Researcher: The target is a putative polyketide cyclase/dehydrase and lipid transferase from Phascolarctobacterium, possibly just one domain: MITSQIQATLPYNIKTVWQAVTDIKNYHWRSDLSHTEVLNKYQFTEYAKNGMSTHFTTTVFQPYSCWEFTLENSSISGRWRGIFVEQGTSTLVNFTEEITSKKFYLKPILKFYLRRQQKLFIKDLQTYLQKKETKCKS

The starting design is a 71-residue minibinder: MRIEISEDGRTVRMDDVADDNRALHEEFKRPLLKSLRLLRKYGSAGLRRKGLAEFREIAKFFEDDKNAEQQ

Co-folded model of the target and the binder:
Amino acid sequence: MITSQIQATLPYNIKTVWQAVTDIKNYHWRSDLSHTEVLNKYQFTEYAKNGMSTHFTTTVFQPYSCWEFTLENSSISGRWRGIFVEQGTSTLVNFTEEITSKKFYLKPILKFYLRRQQKLFIKDLQTYLQKKETKCKS
Amino acid sequence: MRIEISEDGRTVRMDDVADDNRALHEEFKRPLLKSLRLLRKYGSAGLRRKGLAEFREIAKFFEDDKNAEQQ
């Protein structure tokens, strides 16, 4: 099992950040996804551009505070936890993944892959929120 | 940056690595070679072919840092 964590302070209020992260149907800002499918209140699937589908089950949903879910695909299984903390007009996010590889040959690269994915997620989120803010103020 | 995995999966070449990211990208090369070695040592011929294609897809994810950094 590999644990990977990323922290970032986003210059947006917590409602804005929470809504962007939890709006599963609006996947277009995610550069690694082709589409998503919401199955019900607790379950959704992400389809990556590389053809991999990952199934997610929400286990904790505390608006503006914490979102946890389990995840599973043909290569990995694990958990994700998102912690959101209001800091004035900004939001601190702390995203943690605990992942187990199902494939022995993926184990050496898994932590590097997860770290890269987390950085991409934060970058995509920042880009999306910046464009959304600019559009509203133009 | 580009990452090239040889046809037999024994060597990895990284080209056009930006200086400010060199240490991070070099840190990825060693675990990638280790993963490729595990695939060669313990994988069947069919699994080796499938796994090599998978590693080339994973490598592309790291090659796209230009897009991730610029956006």
């Amino acid at each position: 099992m590999i644990t990977s964590q990323i922290q970032a302070t986003l210059p947006y209020n917590i409602k804005t950040v929470w809504q962007a992260v939890t709006d599963i149907k609006n996947y277009h800002w995610r550069s690694d996804l082709s589409h998503t499918e919401v199955l019900n209140k607790y379950q959704f699937t992400e389809y990556a551009k590389n053809g991999m589908s990952t199934h997610f089950t929400t286990t904790v949903f505390q608006p503006y505070s914490c979102w946890e879910f389990t995840l599973e695909n043909s290569s990995i299984s694990g958990r994700w936890r998102g912690i959101f903390v209001e800091q004035g007009t900004s939001t601190l996010v702390n995203f943690t993944e605990e992942i187990t590889s199902k494939k022995f040959y993926l184990k050496p690269i898994l932590k590097f892959y997860l770290r890269r994915q987390q950085k991409l997620f934060i970058k995509d989120l920042q880009t999306y929120l910046q464009k959304k803010e600019t559009k509203c103020k133009s | 940056m580009r990452i090239e995995i040889s046809e037999d999966g024994r060597t990895v070449r990284m080209d056009d690595v930006a200086d400010d990211n060199r240490a991070l990208h070099e840190e990825f090369k060693r675990p990638l070679l280790k993963s490729l070695r595990l695939l060669r040592k313990y994988g069947s011929a069919g699994l080796r072919r499938k796994g090599l294609a998978e590693f080339r897809e994973i490598a592309k994810f790291f090659e796209d840092d230009k897009n991730a950094e610029q956006q």

Where do they meet?

Modeller: Two binder helices lie against a largely helical stretch of the target. The first covers Phe104, Tyr105, Pro108, Ile109 and Phe112, and the second extends along Tyr113, Arg116 and Leu120. Residues numbered above 100 are always the target's, and the others are the binder's unless I say otherwise. All structures and outcomes here are computed, with nothing measured at the bench.

Researcher: What does F28Y/F62L do?

Modeller: It is predicted to be neutral. Phe28, on the first helix, touches Ile109 and Phe112; tyrosine gives up Ile109 but hydrogen-bonds to Arg116. On the second helix, Leu62 still touches Arg116 but loses the old ring's contacts with Phe112 and Tyr113, along with a backbone hydrogen bond. Gains and losses may cancel, and the start remains the working design.

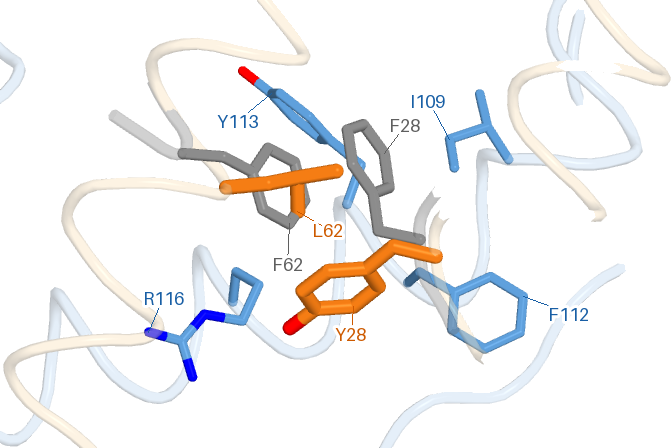
F28Y and F62L near Ile109, Phe112, Tyr113 and Arg116, with old side chains gray, new ones orange and target residues blue. Each close-up shows one of several predicted models, with close polar atoms joined by dashes; some don't hold up in repeat predictions, and the text doesn't count them.

Researcher: And D16G/F62Y?

Modeller: This mutant is predicted to be beneficial and becomes the working design. Loop position 16 has no lasting target contact either way. Tyr62 keeps only Phe112 of its former partners, while Glu69 gains a salt bridge to Arg116 and Ser35 a hydrogen bond to the Ile109 backbone. Those polar links may outweigh the lost packing and Lys66's new proximity to the like-charged Arg116, but neither change can be credited alone.

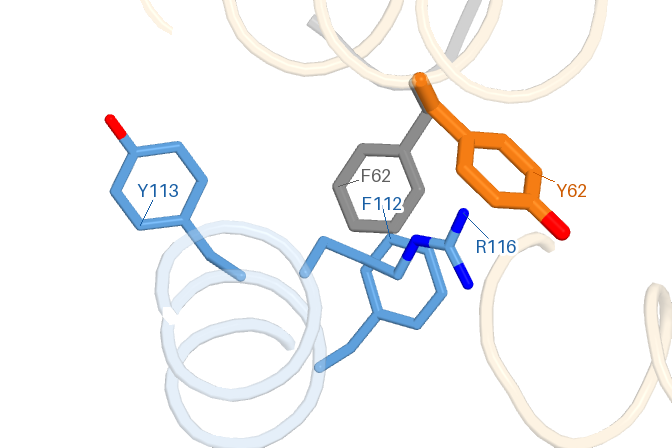
F62Y beside target Phe112, Tyr113 and Arg116.

Researcher: How does L38M/F61M compare with that?

Modeller: The pair is predicted to be harmless, but it offers no gain and is not kept. Met38 reaches Phe104, Tyr105 and Pro108 just as leucine does. Met61 retains Tyr113 and Arg116 while dropping Gln117 and Leu120. A flexible hydrophobic chain seems an adequate substitute at both positions here.

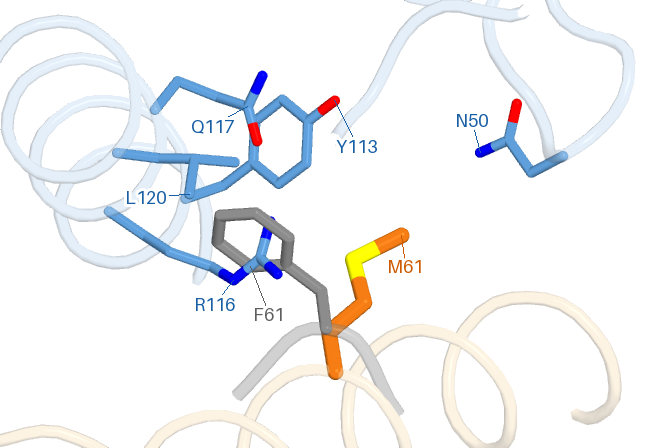
F61M with target Tyr113, Arg116, Gln117 and Leu120.

Researcher: What about E27I/S35L, on the first helix?

Modeller: It is predicted to be severely deleterious, with no reliable placement of the binder. In the working design, Glu27 rests against Phe112, and Ser35 touches Pro108 while hydrogen-bonding to the backbone of Tyr105 and Ile109. Leucine has no hydroxyl for those bonds and needs more room, a plausible cause, although Ile27 may contribute.

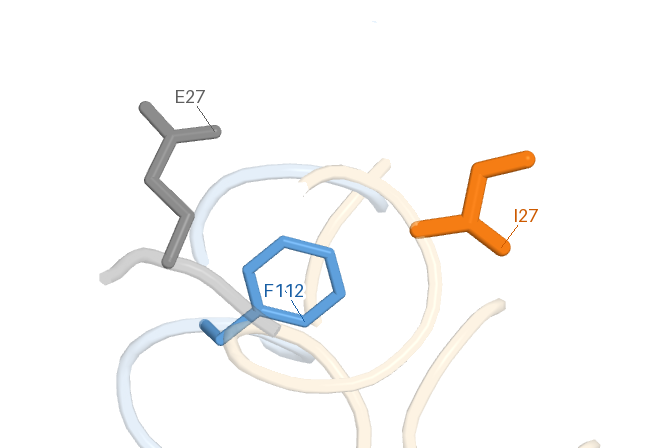
E27I near target Phe112, overlaid on the earlier design's pose.

Researcher: Take K34V/D65Y next.

Modeller: That is predicted to be harmful. Val34 touches Pro108 as lysine does. Tyr65, on the second helix, lies against Arg116 and Leu120, but it replaces an aspartate that forms a salt bridge with Arg116, and Glu69's bridge disappears too. The added hydrophobic contact may be poor compensation for the lost charge pairing.

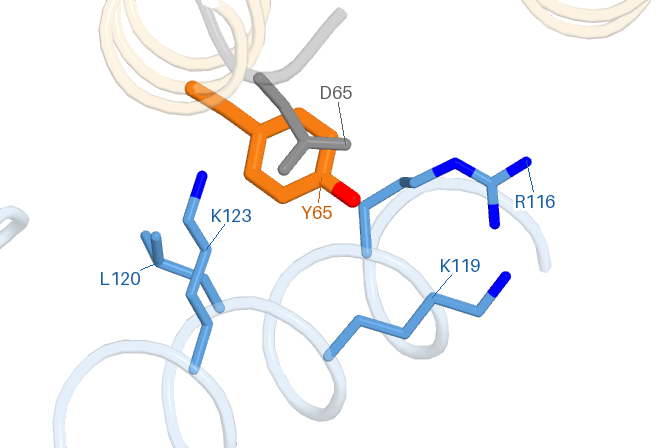
D65Y among target Arg116, Lys119, Leu120 and Lys123.

Researcher: What happens with F28W/E69Y?

Modeller: The mutant is predicted to be deleterious. Trp28 keeps Phe112 but loses Ile109, despite its larger ring. Tyr69 trades a salt bridge to Arg116 for no persistent contact. Asp65's bridge and Tyr62's contact with Phe112 also go, which suggests that the far end of the second helix loosens.

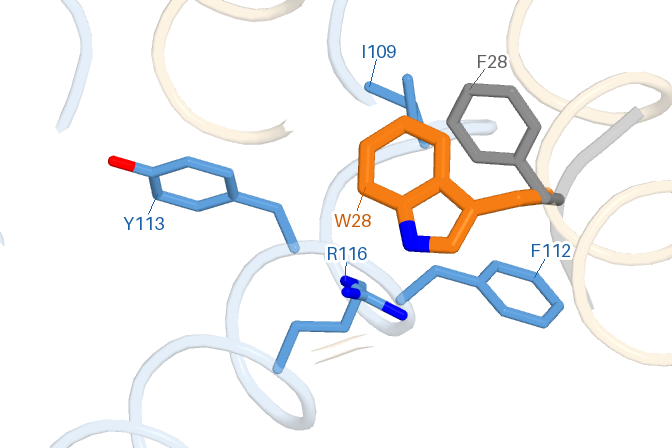
F28W with target Ile109, Phe112, Tyr113 and Arg116.

Researcher: And L39Y/A68M?

Modeller: Together they are predicted to be very harmful, leaving the binding arrangement uncertain. Leu39 ordinarily sits against Tyr105, whereas Ala68 only grazes Lys123. A bulky ring at 39 could crowd the interface, but with no trustworthy structure that is a guess.

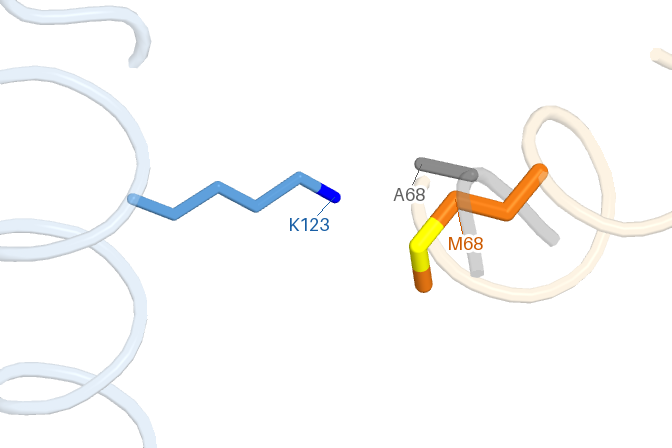
A68M near target Lys123, superimposed on the earlier design's pose.

Researcher: How about F28Y/F61I?

Modeller: This combination is predicted to be harmful. Tyr28 preserves the contacts with Ile109 and Phe112. Ile61 loses the ring's packing against Tyr113, Arg116, Gln117 and Leu120, making only a backbone hydrogen bond to Arg116. Position 61 is the likelier cause, since isoleucine has less reach than phenylalanine or methionine and suits a helix less well.

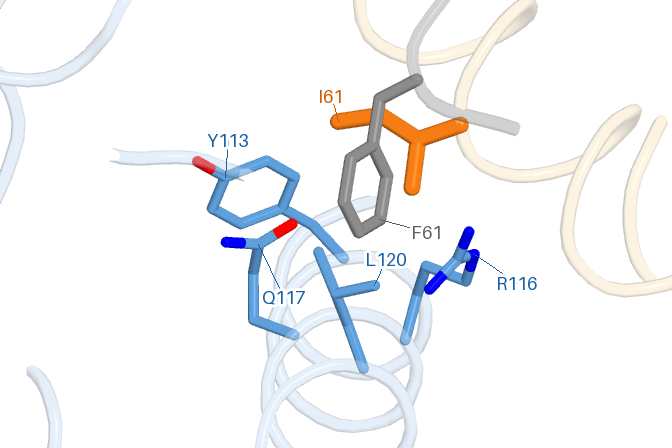
F61I beside target Tyr113, Arg116, Gln117 and Leu120.

Researcher: What is the outcome for L47F/Y62L?

Modeller: It is predicted to be strongly deleterious, and no dependable complex emerges. The changes affect both ends of the second helix, where Leu47 meets Phe104 and Tyr105, and Tyr62 meets Phe112. Leu62 is tolerated in F28Y/F62L, so crowding by Phe47 is a reasonable suspicion, though the backgrounds differ.

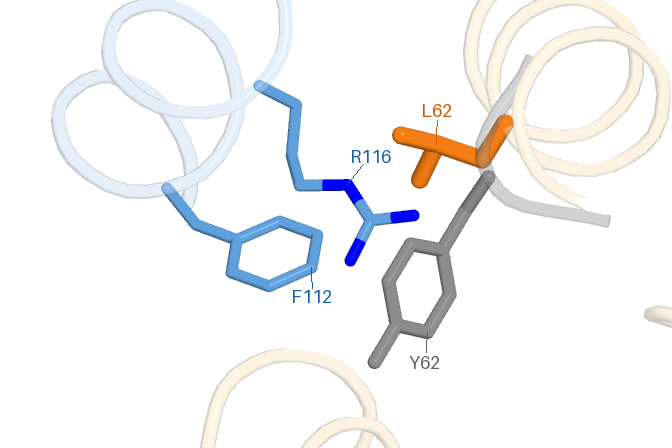
Y62L with target Phe112 and Arg116.

Researcher: What does P31S/E57S do?

Modeller: It is predicted to be highly beneficial, and this is now the working design. Pro31 touches Pro108 and Ile109; serine instead hydrogen-bonds to the Pro108 backbone and fits against Ile109 and Phe112. Removing proline may also relax the first helix. Glu57 only brushes the target's Asn50, whereas Ser57 hydrogen-bonds to Arg116.

Elsewhere, Glu27 gains a salt bridge to Lys111, Leu32 and Ser35 settle against Ile109, and Glu54 leaves Lys103 and Tyr105 for Tyr113 and Arg116. The interface seems to reseat, and either serine or both could be responsible.

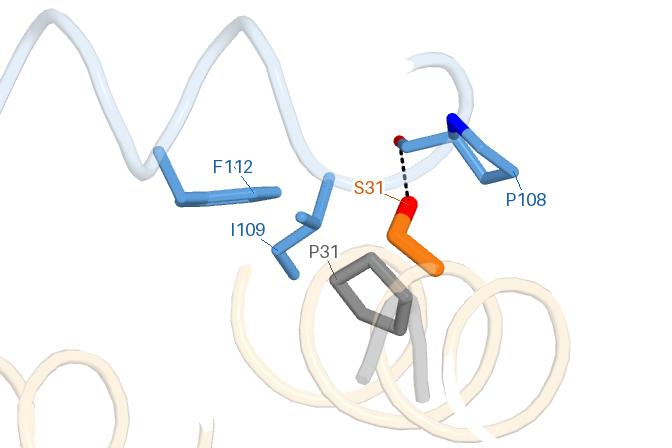
P31S beside target Pro108, Ile109 and Phe112.

Researcher: From there, what about Y42F/E54L?

Modeller: The pair is predicted to be deleterious. Position 42, on the first helix, touches Phe104 with or without its hydroxyl. Leu54 keeps the Tyr113 contact but cannot reproduce glutamate's salt bridge to Arg116, which is the more evident loss.

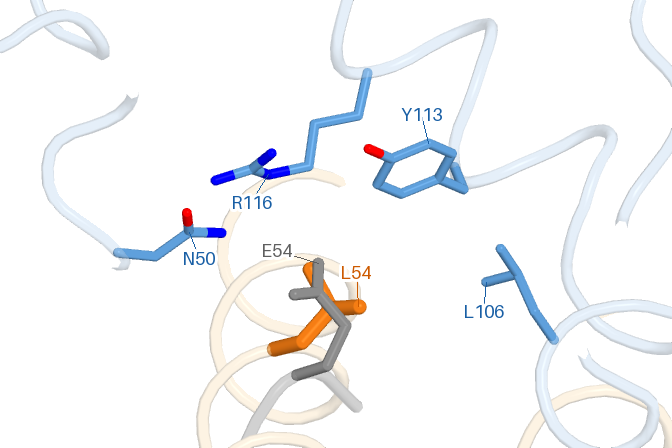
E54L with target Asn50, Leu106, Tyr113 and Arg116.

Researcher: And S57E/F61M?

Modeller: That mutant is predicted to be harmful. The restored Glu57 finds no stable partner, so serine's hydrogen bond to Arg116 is lost. Met61 touches Tyr113 and Arg116, where phenylalanine now touches Arg116 and Lys119. Leu32 and Ser35 also stop packing against Ile109. Since Met61 is tolerated in L38M/F61M, this hints that Ser57 matters, without proving it.

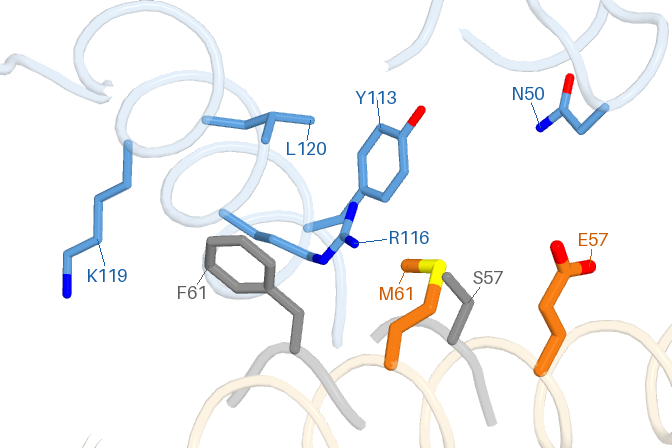
S57E and F61M near target Tyr113, Arg116, Lys119 and Leu120.

Researcher: How does E27L/L32Y fare?

Modeller: It is predicted to be severely harmful, and the binder has no convincing position. Leucine at 27 cannot form glutamate's salt bridge to Lys111, and tyrosine may be too large for the space where Leu32 meets Ile109. Both mutants with a hydrophobic residue at 27 do badly, but each carries a second suspect.

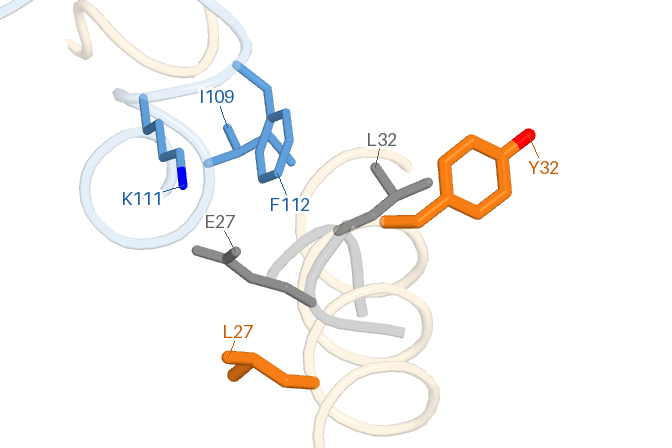
E27L and L32Y near target Ile109, Lys111 and Phe112, overlaid on the earlier design's pose.

Researcher: What about L24W/F28L?

Modeller: These changes are predicted to be strongly deleterious. Both first-helix positions still touch Phe112, and Trp24 even adds Arg115. However, Ser35 loses its hydrogen bond and packing with Ile109, and Glu54 moves from Arg116 to the target's Lys103 and Ser75. Redistributing bulk around Phe112 may shift the whole binder.

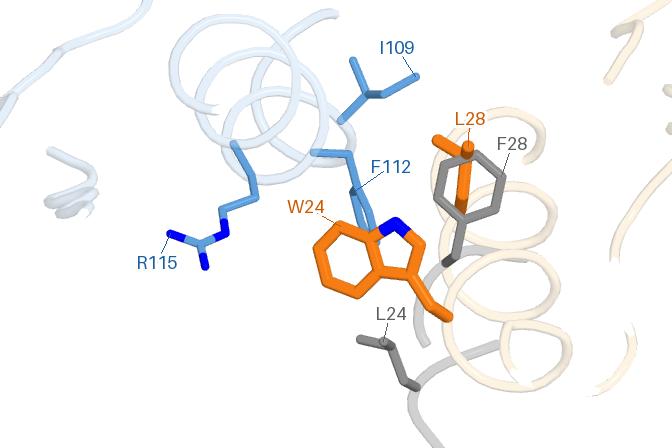
L24W and F28L with target Ile109, Phe112 and Arg115.

Researcher: And G51D/E54R, on the second helix?

Modeller: The result is predicted to be harmful. Position 51 makes no sustained target contact as either residue. Arg54 touches Leu106 in place of Tyr113 and Arg116, as might be expected when a positive charge replaces an arginine's acidic partner. Nearby, Leu47 loses Tyr105 and Phe55 loses Ile109.

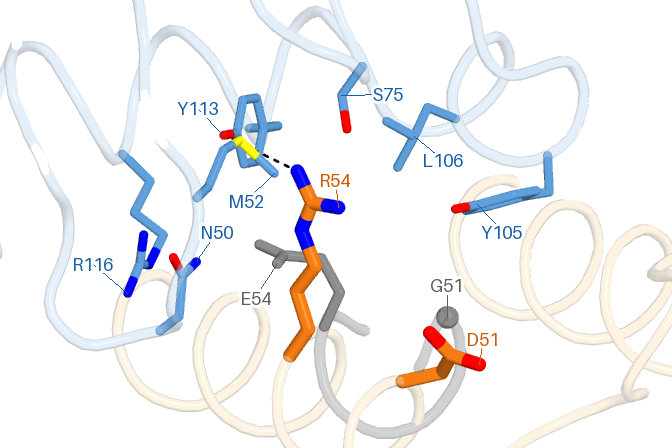
G51D and E54R near target Tyr105, Leu106, Tyr113 and Arg116.

Researcher: What does F28V/F55A give?

Modeller: A mutant that is predicted to be highly deleterious, with no well-defined complex. In the working design, Phe28 covers Phe112, and Phe55 covers Tyr105 and Ile109. Shrinking both rings probably strips hydrophobic packing from both helices, and it could disturb the binder's own core.

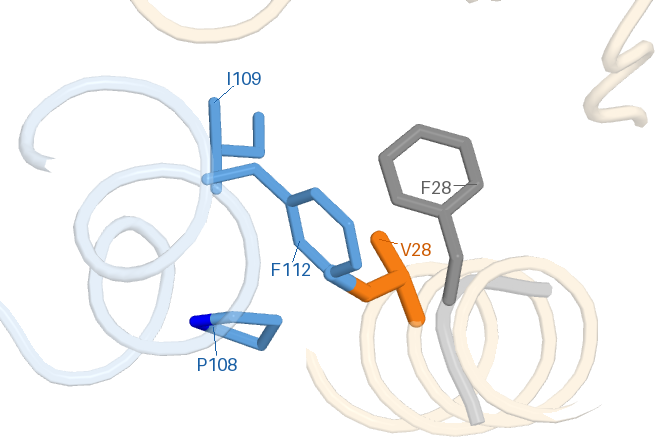
F28V beside target Pro108, Ile109 and Phe112.

Researcher: And F28W/S57G?

Modeller: It is predicted to be very harmful. Trp28 adds Ile109 to its Phe112 contact, but Ser31 loses its hydrogen bond to Pro108, and Leu24 and Leu32 lose their packing. Gly57 cannot supply serine's bond to Arg116 and may weaken the helix. The larger ring could be displacing its neighbours, though the two effects cannot be separated.

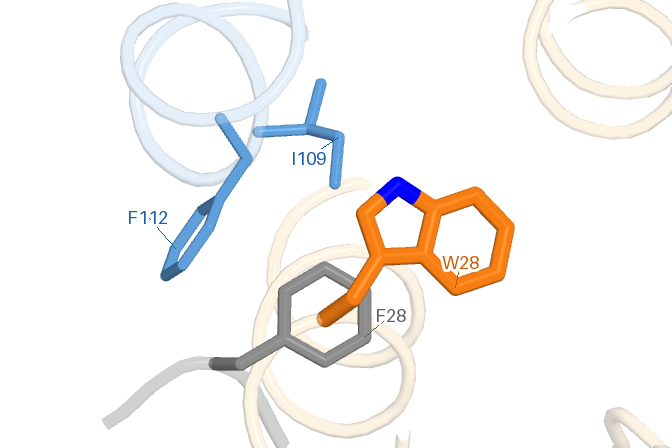
F28W with target Ile109 and Phe112.

Researcher: Which design comes out best overall?

Modeller: The one carrying D16G/P31S/E57S/F62Y, which is predicted to be a large improvement on the start and has a confidently modelled interface: MRIEISEDGRTVRMDGVADDNRALHEEFKRSLLKSLRLLRKYGSAGLRRKGLAEFRSIAKFYEDDKNAEQQ

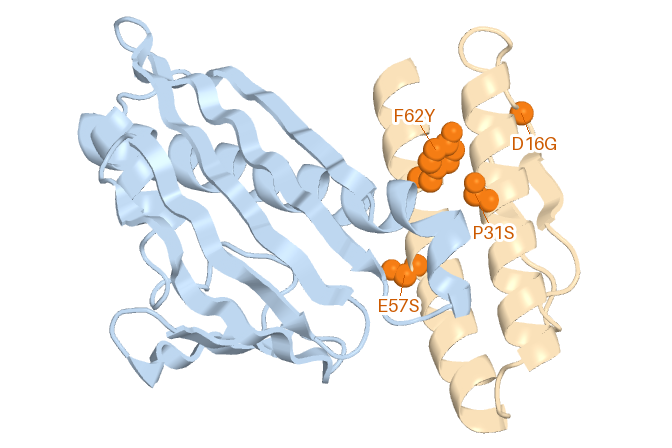
The whole final complex, with the target pale blue, the binder pale orange and side chains that differ from the start as orange spheres.

Researcher: So what does this target want from a binder?

Modeller: The predictions favor a close hydrophobic fit over Phe104, Tyr105, Pro108, Ile109 and Phe112. Aliphatic side chains at 24, 32, 38, 39 and 47 supply it, with aromatic rings at 28, 42, 55 and 62. Position 61 seems to need reach, from phenylalanine or sometimes methionine. Within that patch, small serines at 31 and 35 hydrogen-bond to the target's backbone.

Around it, the predictions favor polar partners for the positive residues: Glu27 for Lys111, Glu54 and Ser57 for Arg116, and Asp65 and Glu69 for Lys119 in the final pose. They argue against replacing those acids with hydrophobic or positive residues, enlarging side chains at 24, 32, 35, 39 or 47, using tryptophan at 28, or shrinking the rings at 28 and 55. Because the changes come in pairs, each single-position preference remains an inference.